Antibody substitutions at the surface of HPr

The antibody Fv studied here covered a surface of helices and an adjoining loop, where basic side chains lay beside a hydrophobic patch. The target was HPr, the phosphocarrier protein of the phosphotransferase system, from Spirochaetaceae. Every structure and outcome was computed, and none came from measurement.

Target sequence: MREKTITLTNPKGIHARPSAMILKTAENYQSSIQLIKEGEVADAGDIMAILSLGAMHGDEITIRADGPDEDAAIEHLLEVFARRFDDD

Starting Fv: VH: QVQLVQSGAEVKKPGSSVKVSCKASGGSISDLGVSWVRQAPGQGLEWMGGIAPILGSTNYAQKFQGRVTITADESTSTAYMELSSLRSEDTAVYYCARDDFRVFRGRIIFGSDLDIWGQGTTVTVSS VL: QSALTQPASVSASPGQSITISCTGTSSDIGYGNFVSWYQQHPGKAPKLLIFDVNLRASGVSHRFSGSKSGNTASLTISGLQAEDEADYYCASANSDAGWVFGTGTKVTVL

Backbone model:
């Protein structure tokens, strides 16, 4: 299992488009992937759960991956967050 | 850059239906929602409803419930709005807009972030 | 599903500041923090200015700011310019009806 905590930098937070990007990114991996905000856990395969986090600019998010490709999954998701979901 | 291109102007008789298309180019609608907003001549904006294809969910404003149907075809990146039983009061410009929807208290909130709009489609209902 | 109440018109001279009110109820403006503001020039589609009460959309001037107190939201335009002459609409989530727009405000630059 691998975890990384980041701070959201995109102005809108996690709305529909960021949630879809997280979902689609996670679908490339065999590992179980979760997003955690203030103790709330969202499976990255469940877009309603991701959206329900209500994550905003400046919130801390922990990305957790557990499985055979956990390192690749974490690094890819960290990159997606670092690019701010290709938002400006 | 995503653009929304709508079908052309329509002239309709009372009692008929109209179906307006909204095609996304430079991107897909599968990641986002689409809302429909209309504006009668000299009047304000009025939200009609929205669709979130990734969730298979649709919501309609109460005023249009039973007359409006909003659908999407993800393979063509096209959303549709069909309004039935047309009246002269339905004469308006009909806009589609990309909807970066969210969830609040277990409900989908359409309309909160309509960041890209189609050019509008004029529908005229006259005898 | 009543539209949110806005003043019909507001006017000021270039360089002045104006504030447009948007009054609703606990079922819309008072329901969460889902207030948006749109600018519309004649013959054009609306343009998103503000979302989530006070967040500026991409590329929107810092002269536009939003706020909310109770069941009333406000848009402030500082340093008024000729191109700000347009119609302005607030919009809010509604706990019952999904989403609702305000009545609209025509801004005139004198």
């Amino acid at each position: 299992m691998r975890e990384k905590t980041i701070t959201l930098t995109n102005p809108k937070g996690i709305h529909a488009r960021p949630s879809a990007m997280i979902l689609k990114t996670a679908e490339n991996y065999q590992s179980s992937i979760q997003l955690i905000k203030e103790g709330e856990v969202a499976d990255a395969g469940d877009i309603m759960a991701i959206l329900s986090l209500g994550a905003m600019h400046g919130d801390e998010i922990t990305i957790r991956a557990d499985g055979p490709d956990e390192d690749a999954a974490i690094e890819h998701l960290l990159e997606v967050f670092a690019r701010r979901f290709d938002d400006d | 850059q995503v653009q929304l291109v709508q079908s052309g102007a329509e002239v309709k008789k009372p009692g008929s239906s109209v179906k307006v298309s909204c095609k996304a180019s430079g991107g897909s609608i599968s990641d986002l929602g689409v809302s429909w907003v209309r504006q009668a001549p000299g009047q304000g904006l009025e939200w009609m409803g929205g669709i979130a294809p990734i969730l298979g969910s649709t919501n309609y404003a109460q005023k249009f419930q039973g007359r409006v149907t909003i659908t999407a075809d993800e393979s063509t990146s096209t959303a549709y709005m069909e309004l039935s039983s047309l009246r002269s009061e339905d004469t308006a410009v009909y806009y589609c807009a990309r909807d970066d929807f969210r969830v609040f208290r277990g409900r989908i909130i359409f309309g909160s972030d309509l960041d890209i709009w189609g050019q509008g489609t004029t529908v005229t209902v006259s005898s | 599903q009543s539209a949110l109440t806005q003043p019909a018109s507001v006017s000021a001279s270039p360089g002045q500041s104006i504030t447009i009110s948007c009054t609703g109820t606990s079922s819309d403006i008072g329901y969460g923090n889902f207030v948006s503001w749109y600018q519309q020039h004649p013959g054009k589609a609306p343009k998103l200015l503000i979302f989530d009460v006070n967040l500026r959309a991409s590329g929107v001037s810092h002269r536009f700011s939003g706020s909310k107190s109770g069941n009333t939201a406000s848009l402030t335009i500082s340093g008024l310019q000729a191109e700000d002459e347009a119609d302005y609409y607030c919009a809010s989530a509604n706990s019952d009806a999904g989403w609702v727009f305000g009545t609209g405000t025509k801004v005139t630059v004198l």

H: and L: mark the binder's heavy and light chains, numbered sequentially along each, and unprefixed residues belong to the target. Each design was built on and compared with the template, the best design up to that point.

At the start, CDR-H3 met Lys12 and His15 in the target's loop and the helical residues Ala16, Arg17, Met48, Leu51 and Ser52. CDR-H1 lay against Arg17, Ala20 and Lys24, CDR-H2 against Ala20, Ile47 and Met48, and the light chain against Lys12.

1. H:L55I in CDR-H2 and H:D100G in CDR-H3 came out behind in the prediction. Isoleucine kept leucine's contacts with Ile47 and Met48. H:Asp100 had formed a salt bridge with Lys12, rested against His15 and hydrogen-bonded to the backbone of Ala16 and Arg17, whereas glycine only grazed His15 and Ala16. Losing the carboxylate was the likelier cause, though the substitutions were not separated.

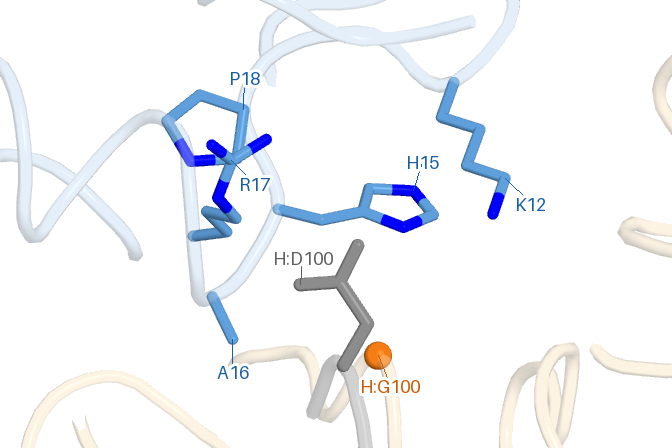
H:D100G near Lys12, His15, Ala16 and Arg17, with the old side chain gray, the new one orange and target residues blue. These views use one predicted model apiece and draw its polar contacts as dashes; the text follows the consensus of the predictions, so the two can differ.

2. H:F101L in CDR-H3 scored far below the template. Phenylalanine had leaned on Ala16 while their backbones shared a hydrogen bond. With leucine, the complex could not be modelled reliably, so the contacts offered no explanation. Hydrophobic character alone was apparently insufficient here.

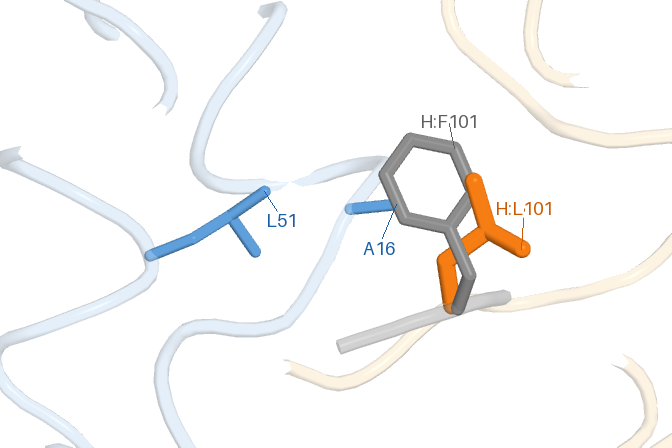
H:F101L beside Ala16 and Leu51.

3. H:D31W in CDR-H1 left the prediction about level, and the template stayed. Aspartate had touched Ala20 and formed a salt bridge with Lys24. Tryptophan gave up the charge pair but lay across Ala20, Met21 and Lys24, so broader packing may have compensated.

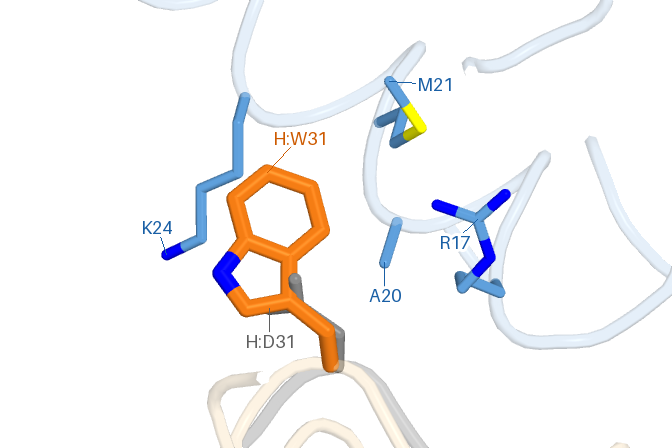
H:D31W with Ala20, Met21 and Lys24.

4. L:F51M in the framework and L:L55I in CDR-L2 were computed to be favorable, and this design became the template. Methionine lay against Lys12 as phenylalanine had, and isoleucine, like leucine, only brushed Pro11. H:Leu32 gained contact with Ala16. Flexible methionine may have fitted the lysine better, but these small changes did not clearly explain the gain.

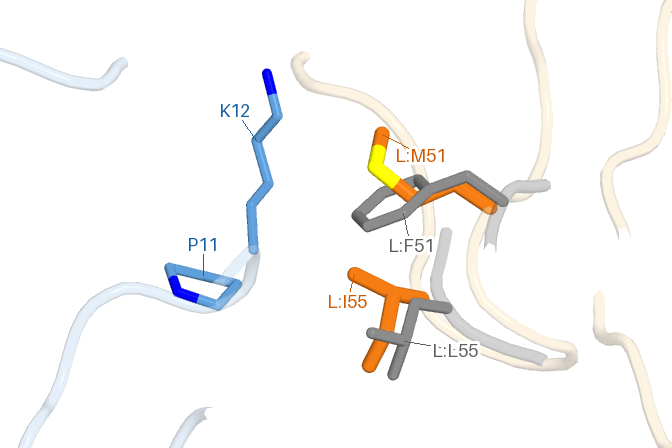
L:F51M and L:L55I next to Pro11 and Lys12.

5. For H:I54M in CDR-H2, H:D100M and L:M51E, the predicted effect was strongly negative. H:Met54 preserved the packing with Ala20 and Ile47. H:Met100 still touched His15, but its nonpolar side chain could not replace aspartate's salt bridge and hydrogen bonds. L:Glu51, despite its complementary charge, scarcely reached Lys12. The losses around this loop probably mattered most.

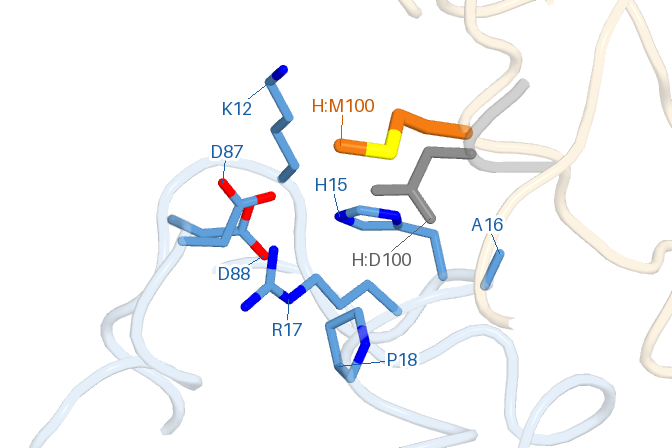
H:D100M among Lys12, His15, Ala16 and Arg17.

6. The combination of H:D100S, H:F101L and L:M51W was far inferior by the score. H:Ser100 touched His15 and made a backbone hydrogen bond with Ala16, but lacked the Lys12 salt bridge. H:Leu101 contacted Ala16 without phenylalanine's backbone bond, while L:Trp51 stayed against Lys12. Since H:F101L had been very unfavorable alone, serine's share was uncertain.

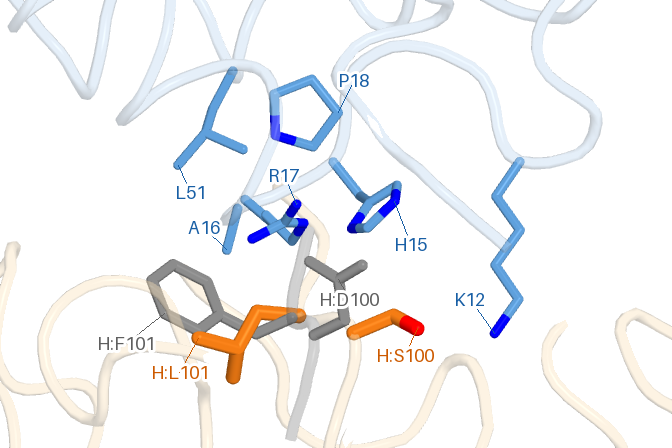
H:D100S and H:F101L with Lys12, His15, Ala16 and Leu51.

7. H:R102Y, H:G106S and H:D113N, all in CDR-H3, came out far behind in the prediction. Tyrosine retained arginine's packing and hydrogen bond with His15 and added a bond to the Lys12 backbone. H:Ser106 lost glycine's faint contact with Met48. Neutral H:Asn113 gave up a salt bridge with Lys12, a plausible cost that was not isolated.

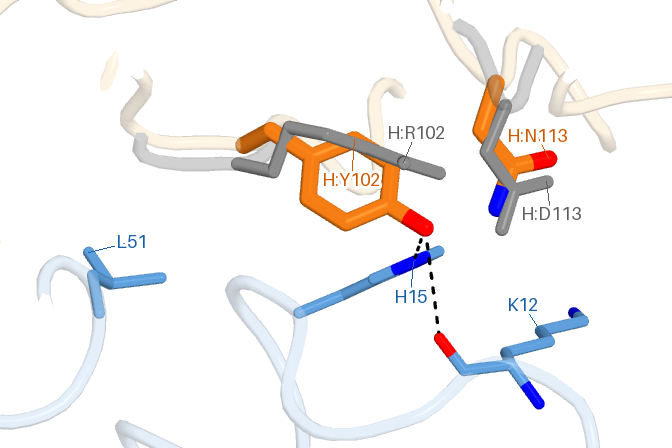
H:R102Y and H:D113N near Lys12 and His15.

8. A design with H:R102F, H:I108T in CDR-H3 and L:I55T scored well below the template. Phenylalanine rested on His15 but had no polar group to keep arginine's hydrogen bond. The threonines only skimmed the target, H:Thr108 at Met48 and L:Thr55 at Pro11. CDR-H1 also lost packing with Ala16, Arg17 and Ala20, so no single cause stood out.

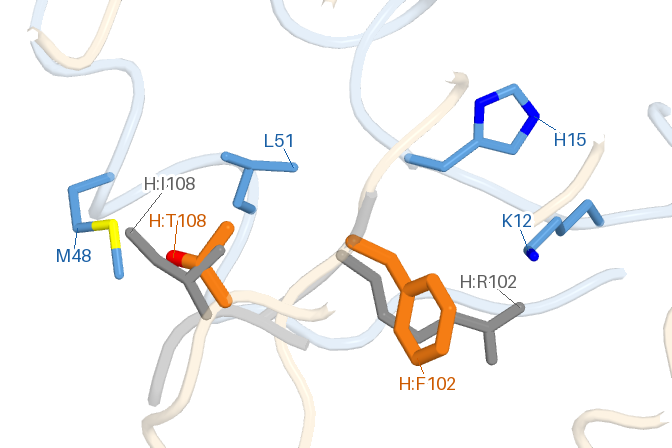
H:R102F and H:I108T with His15, Met48 and Leu51.

9. H:L32A in CDR-H1 came out ahead in the prediction and was carried forward. Leucine had pressed against Ala16 and Arg17, which alanine hardly reached. H:Asp31 lost contact with Ala20, but H:Asp115 regained a salt bridge with Lys12 seen at the start. Removing bulk may have let the neighboring CDR-H3 settle more comfortably.

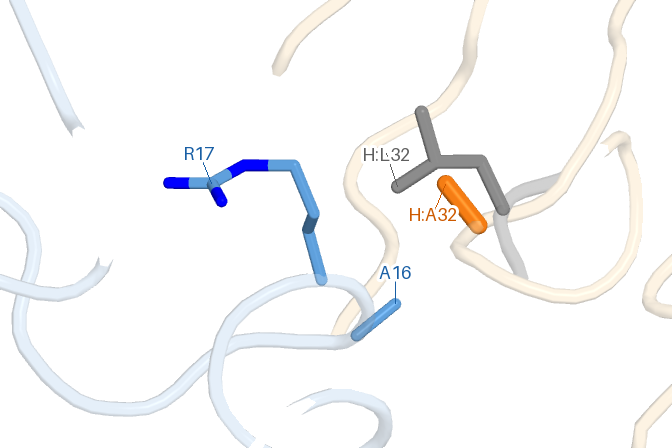
H:L32A opposite Ala16 and Arg17.

10. H:D100K was computed to be highly unfavorable. Aspartate had linked Lys12, His15 and the backbone of Ala16 and Arg17, and with lysine no dependable binding mode emerged. Backbone amides at the start of a helix generally welcome a carboxylate, so a positive charge there, close to Lys12 and Arg17, was probably a poor match.

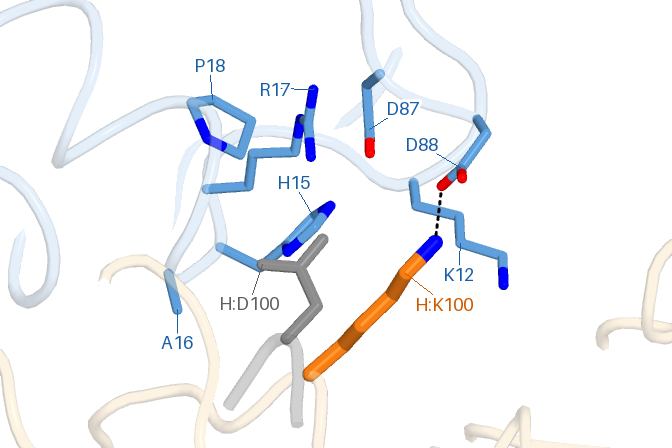
H:D100K near Lys12, His15, Ala16 and Arg17.

11. H:V103A and H:D115N in CDR-H3, with L:D52Y in CDR-L2, were inferior by the score. Alanine kept valine's contact with Leu51 but lost Met48, and asparagine gave up the Lys12 salt bridge. L:Tyr52 remained peripheral, like the aspartate before it. H:Asp31 also lost its salt bridge, and H:Asp100 some hydrogen bonds. Both reduced packing and weaker polar contacts could have contributed.

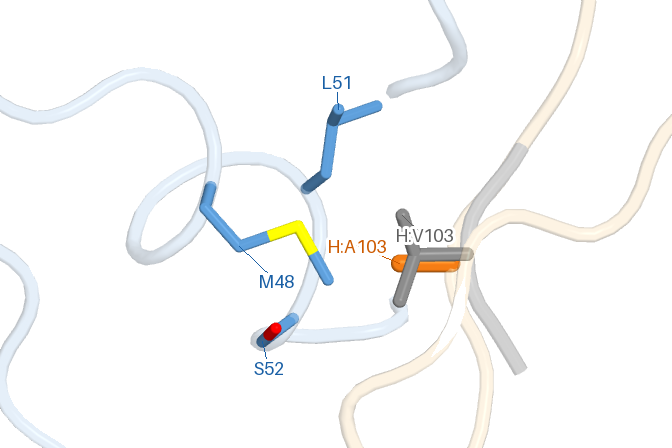
H:V103A facing Met48, Leu51 and Ser52.

12. The predicted effect of H:F101W with H:D113V was negative. Tryptophan preserved both the packing and the backbone bond with Ala16, and also reached Leu51. Valine could not maintain aspartate's salt bridge with Lys12 and merely grazed His15. The contacts pointed to the missing acid, although tryptophan was not tested alone.

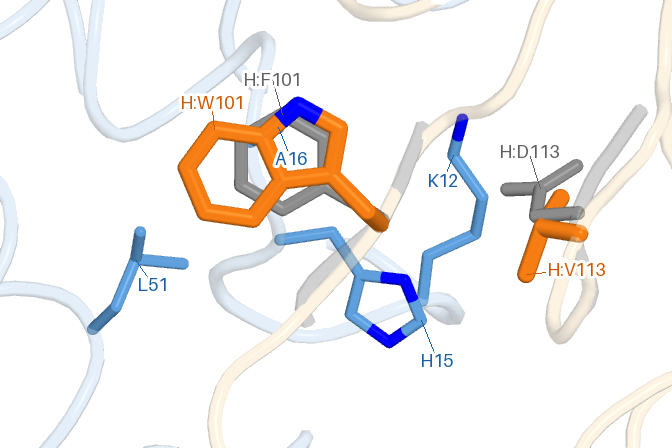
H:F101W and H:D113V with Lys12, His15, Ala16 and Leu51.

13. H:D31N, H:I54R and H:D99A in CDR-H3 together scored far below the template. Asparagine exchanged the Lys24 salt bridge for contact with Ala20, and H:Ala99 lost a marginal contact with Ala16. H:Ile54 had covered Ala20, Leu23 and Ile47, but arginine kept only Ile47. A charged side chain probably suited this hydrophobic patch poorly, and H:Asp100 also lost its bond to the Arg17 backbone.

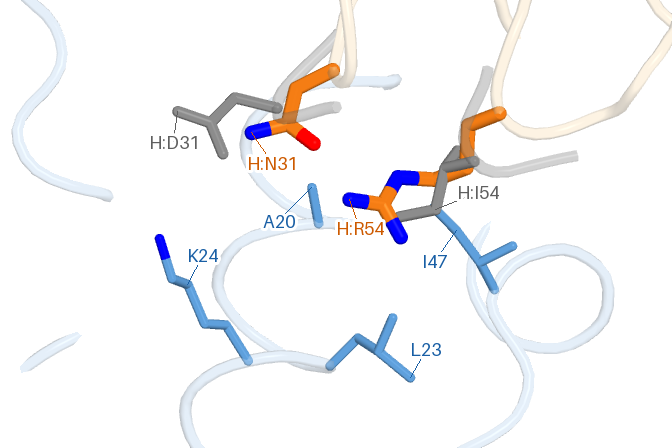
H:D31N and H:I54R against Ala20, Leu23, Lys24 and Ile47.

14. With H:D31S, H:F101V and H:R102Y, the design fell far behind in the prediction. Serine lost the Lys24 salt bridge. Valine held the backbone bond with Ala16 but no longer packed there, and tyrosine touched His15 without hydrogen bonding. H:Asp100 also lost its salt bridge with Lys12. The result was consistent with a preference for a ring at H:101, without proving it.

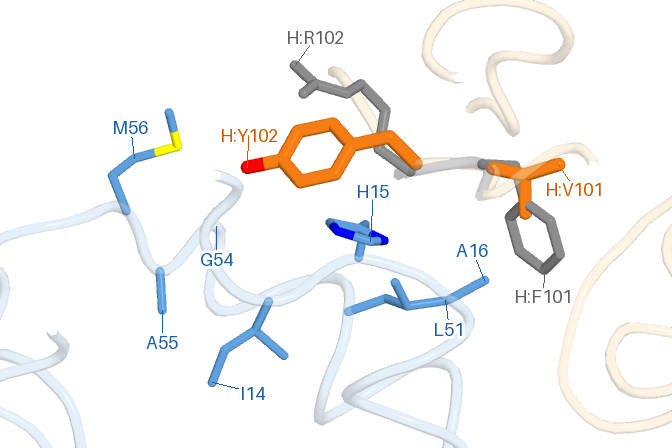
H:R102Y and H:F101V near His15, Ala16 and Leu51.

15. H:R102I with L:I55R was computed to be very unfavorable. H:Ile102 stayed against His15 but lost arginine's hydrogen bond. L:Arg55 kept the contact with Pro11 and added a bond to its backbone. The unreplaced bond to His15, or the new positive charge near Lys12, may have been responsible.

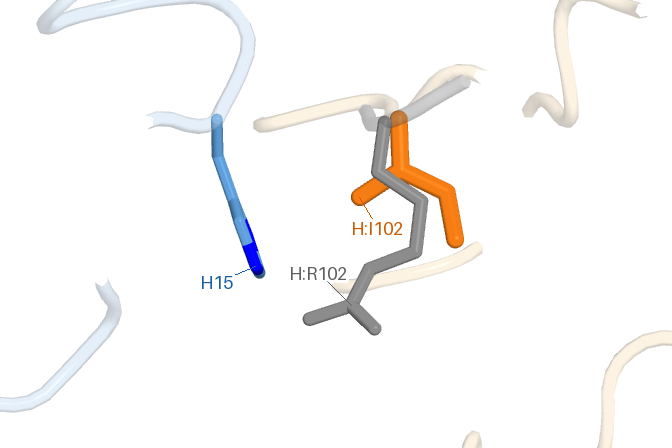
H:R102I beside His15.

16. H:R102V and H:S112Y in CDR-H3, with L:W99N in CDR-L3, proved superior by the score and gave the new template. Valine also lay against His15 without arginine's hydrogen bond, but now H:Asp113 and L:Asp52 formed bonds to that histidine. H:Tyr112 just brushed His15, where serine had made no lasting contact, and neither residue at L:99 engaged the target. The aspartates may have taken over arginine's role, though no single substitution could be credited.

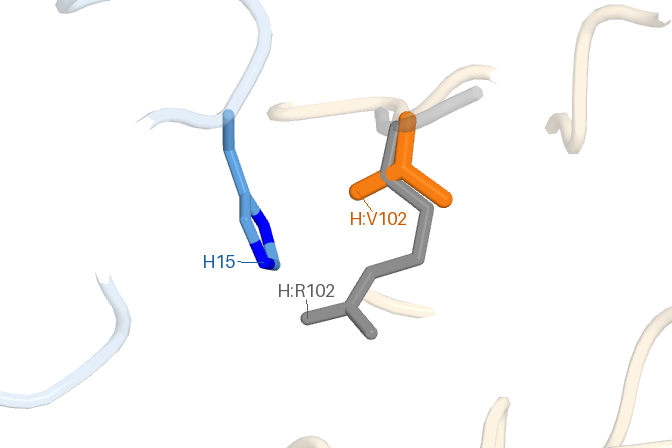
H:R102V beside His15.

17. The predicted effect of H:D100F with L:D52W was severely negative. No reliable complex was obtained, so the new contacts were unknown. Both aspartates had hydrogen-bonded to His15, and H:Asp100 had also engaged Lys12, Ala16 and Arg17. Bulky, uncharged rings presumably fitted this polar site badly.

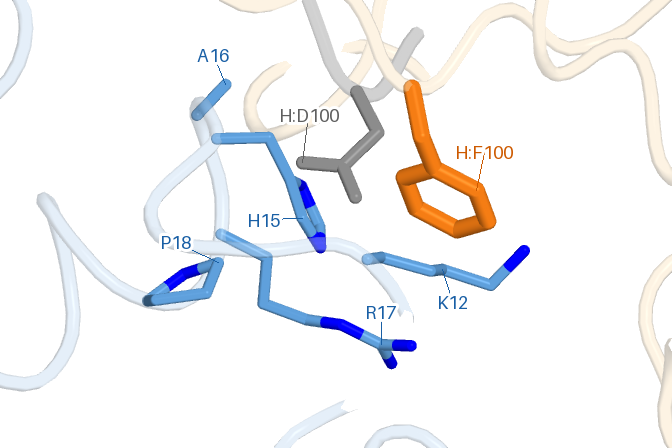
H:D100F with Lys12, His15, Ala16 and Arg17.

18. H:G106N in CDR-H3 scored about the same as the template and was not kept. Asparagine, like glycine, only skimmed Met48, suggesting that this position lay at the margin of the interface.

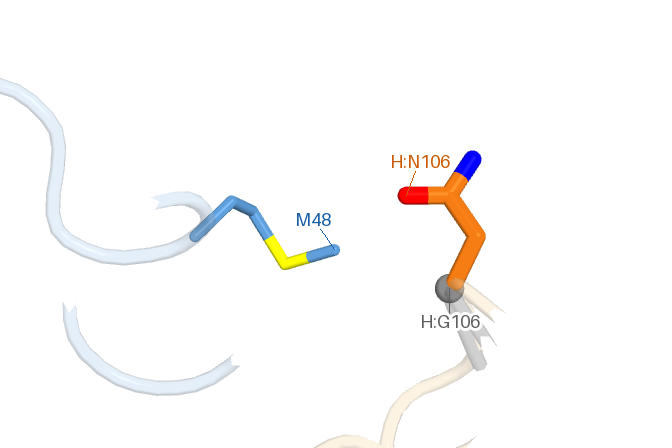
H:G106N near Met48.

Design 16 was the best overall, far ahead of the start in the prediction and with a confidently modelled interface. It carried H:L32A, H:R102V, H:S112Y, L:F51M, L:L55I and L:W99N.

Final Fv: VH: QVQLVQSGAEVKKPGSSVKVSCKASGGSISDAGVSWVRQAPGQGLEWMGGIAPILGSTNYAQKFQGRVTITADESTSTAYMELSSLRSEDTAVYYCARDDFVVFRGRIIFGYDLDIWGQGTTVTVSS VL: QSALTQPASVSASPGQSITISCTGTSSDIGYGNFVSWYQQHPGKAPKLLIMDVNIRASGVSHRFSGSKSGNTASLTISGLQAEDEADYYCASANSDAGNVFGTGTKVTVL

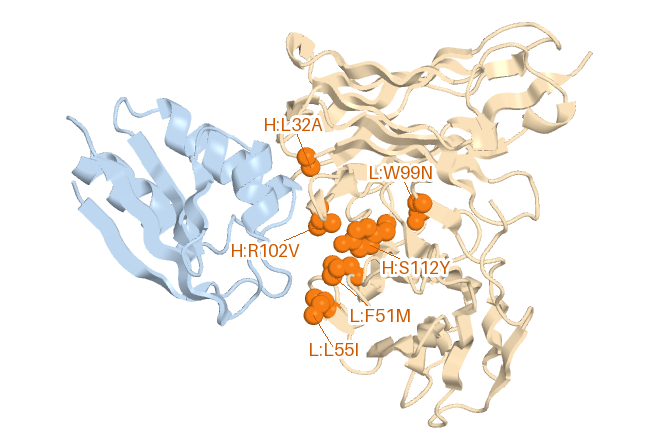
The final complex, with the target pale blue, the binder pale orange and side chains that differ from the start as orange spheres.

The predictions favored acidic side chains around Lys12, His15 and the backbone of Ala16 and Arg17. Aspartate at H:100 had the strongest support, since every design replacing it fell behind. H:Asp113 and L:Asp52 completed this network, although neither was changed alone. Beside it, the predictions favored an aromatic ring at H:101 against Ala16 and Leu51, and a small residue at H:32.

The hydrophobic patch of Ala20, Leu23, Ile47, Met48 and Leu51 was covered by aliphatic side chains at H:54, H:55 and H:103 in the favored designs. Methionine at L:51 and isoleucine at L:55 together suited Lys12 and Pro11. Valine served at H:102 in a design where other residues hydrogen-bonded to His15, while H:31 tolerated tryptophan and H:106 asparagine.

The clearest things to avoid, by these predictions, were a positive charge at H:100 and leucine at H:101. Evidence from combined substitutions also argued against removing the acids around Lys12 or placing a charge on the hydrophobic patch.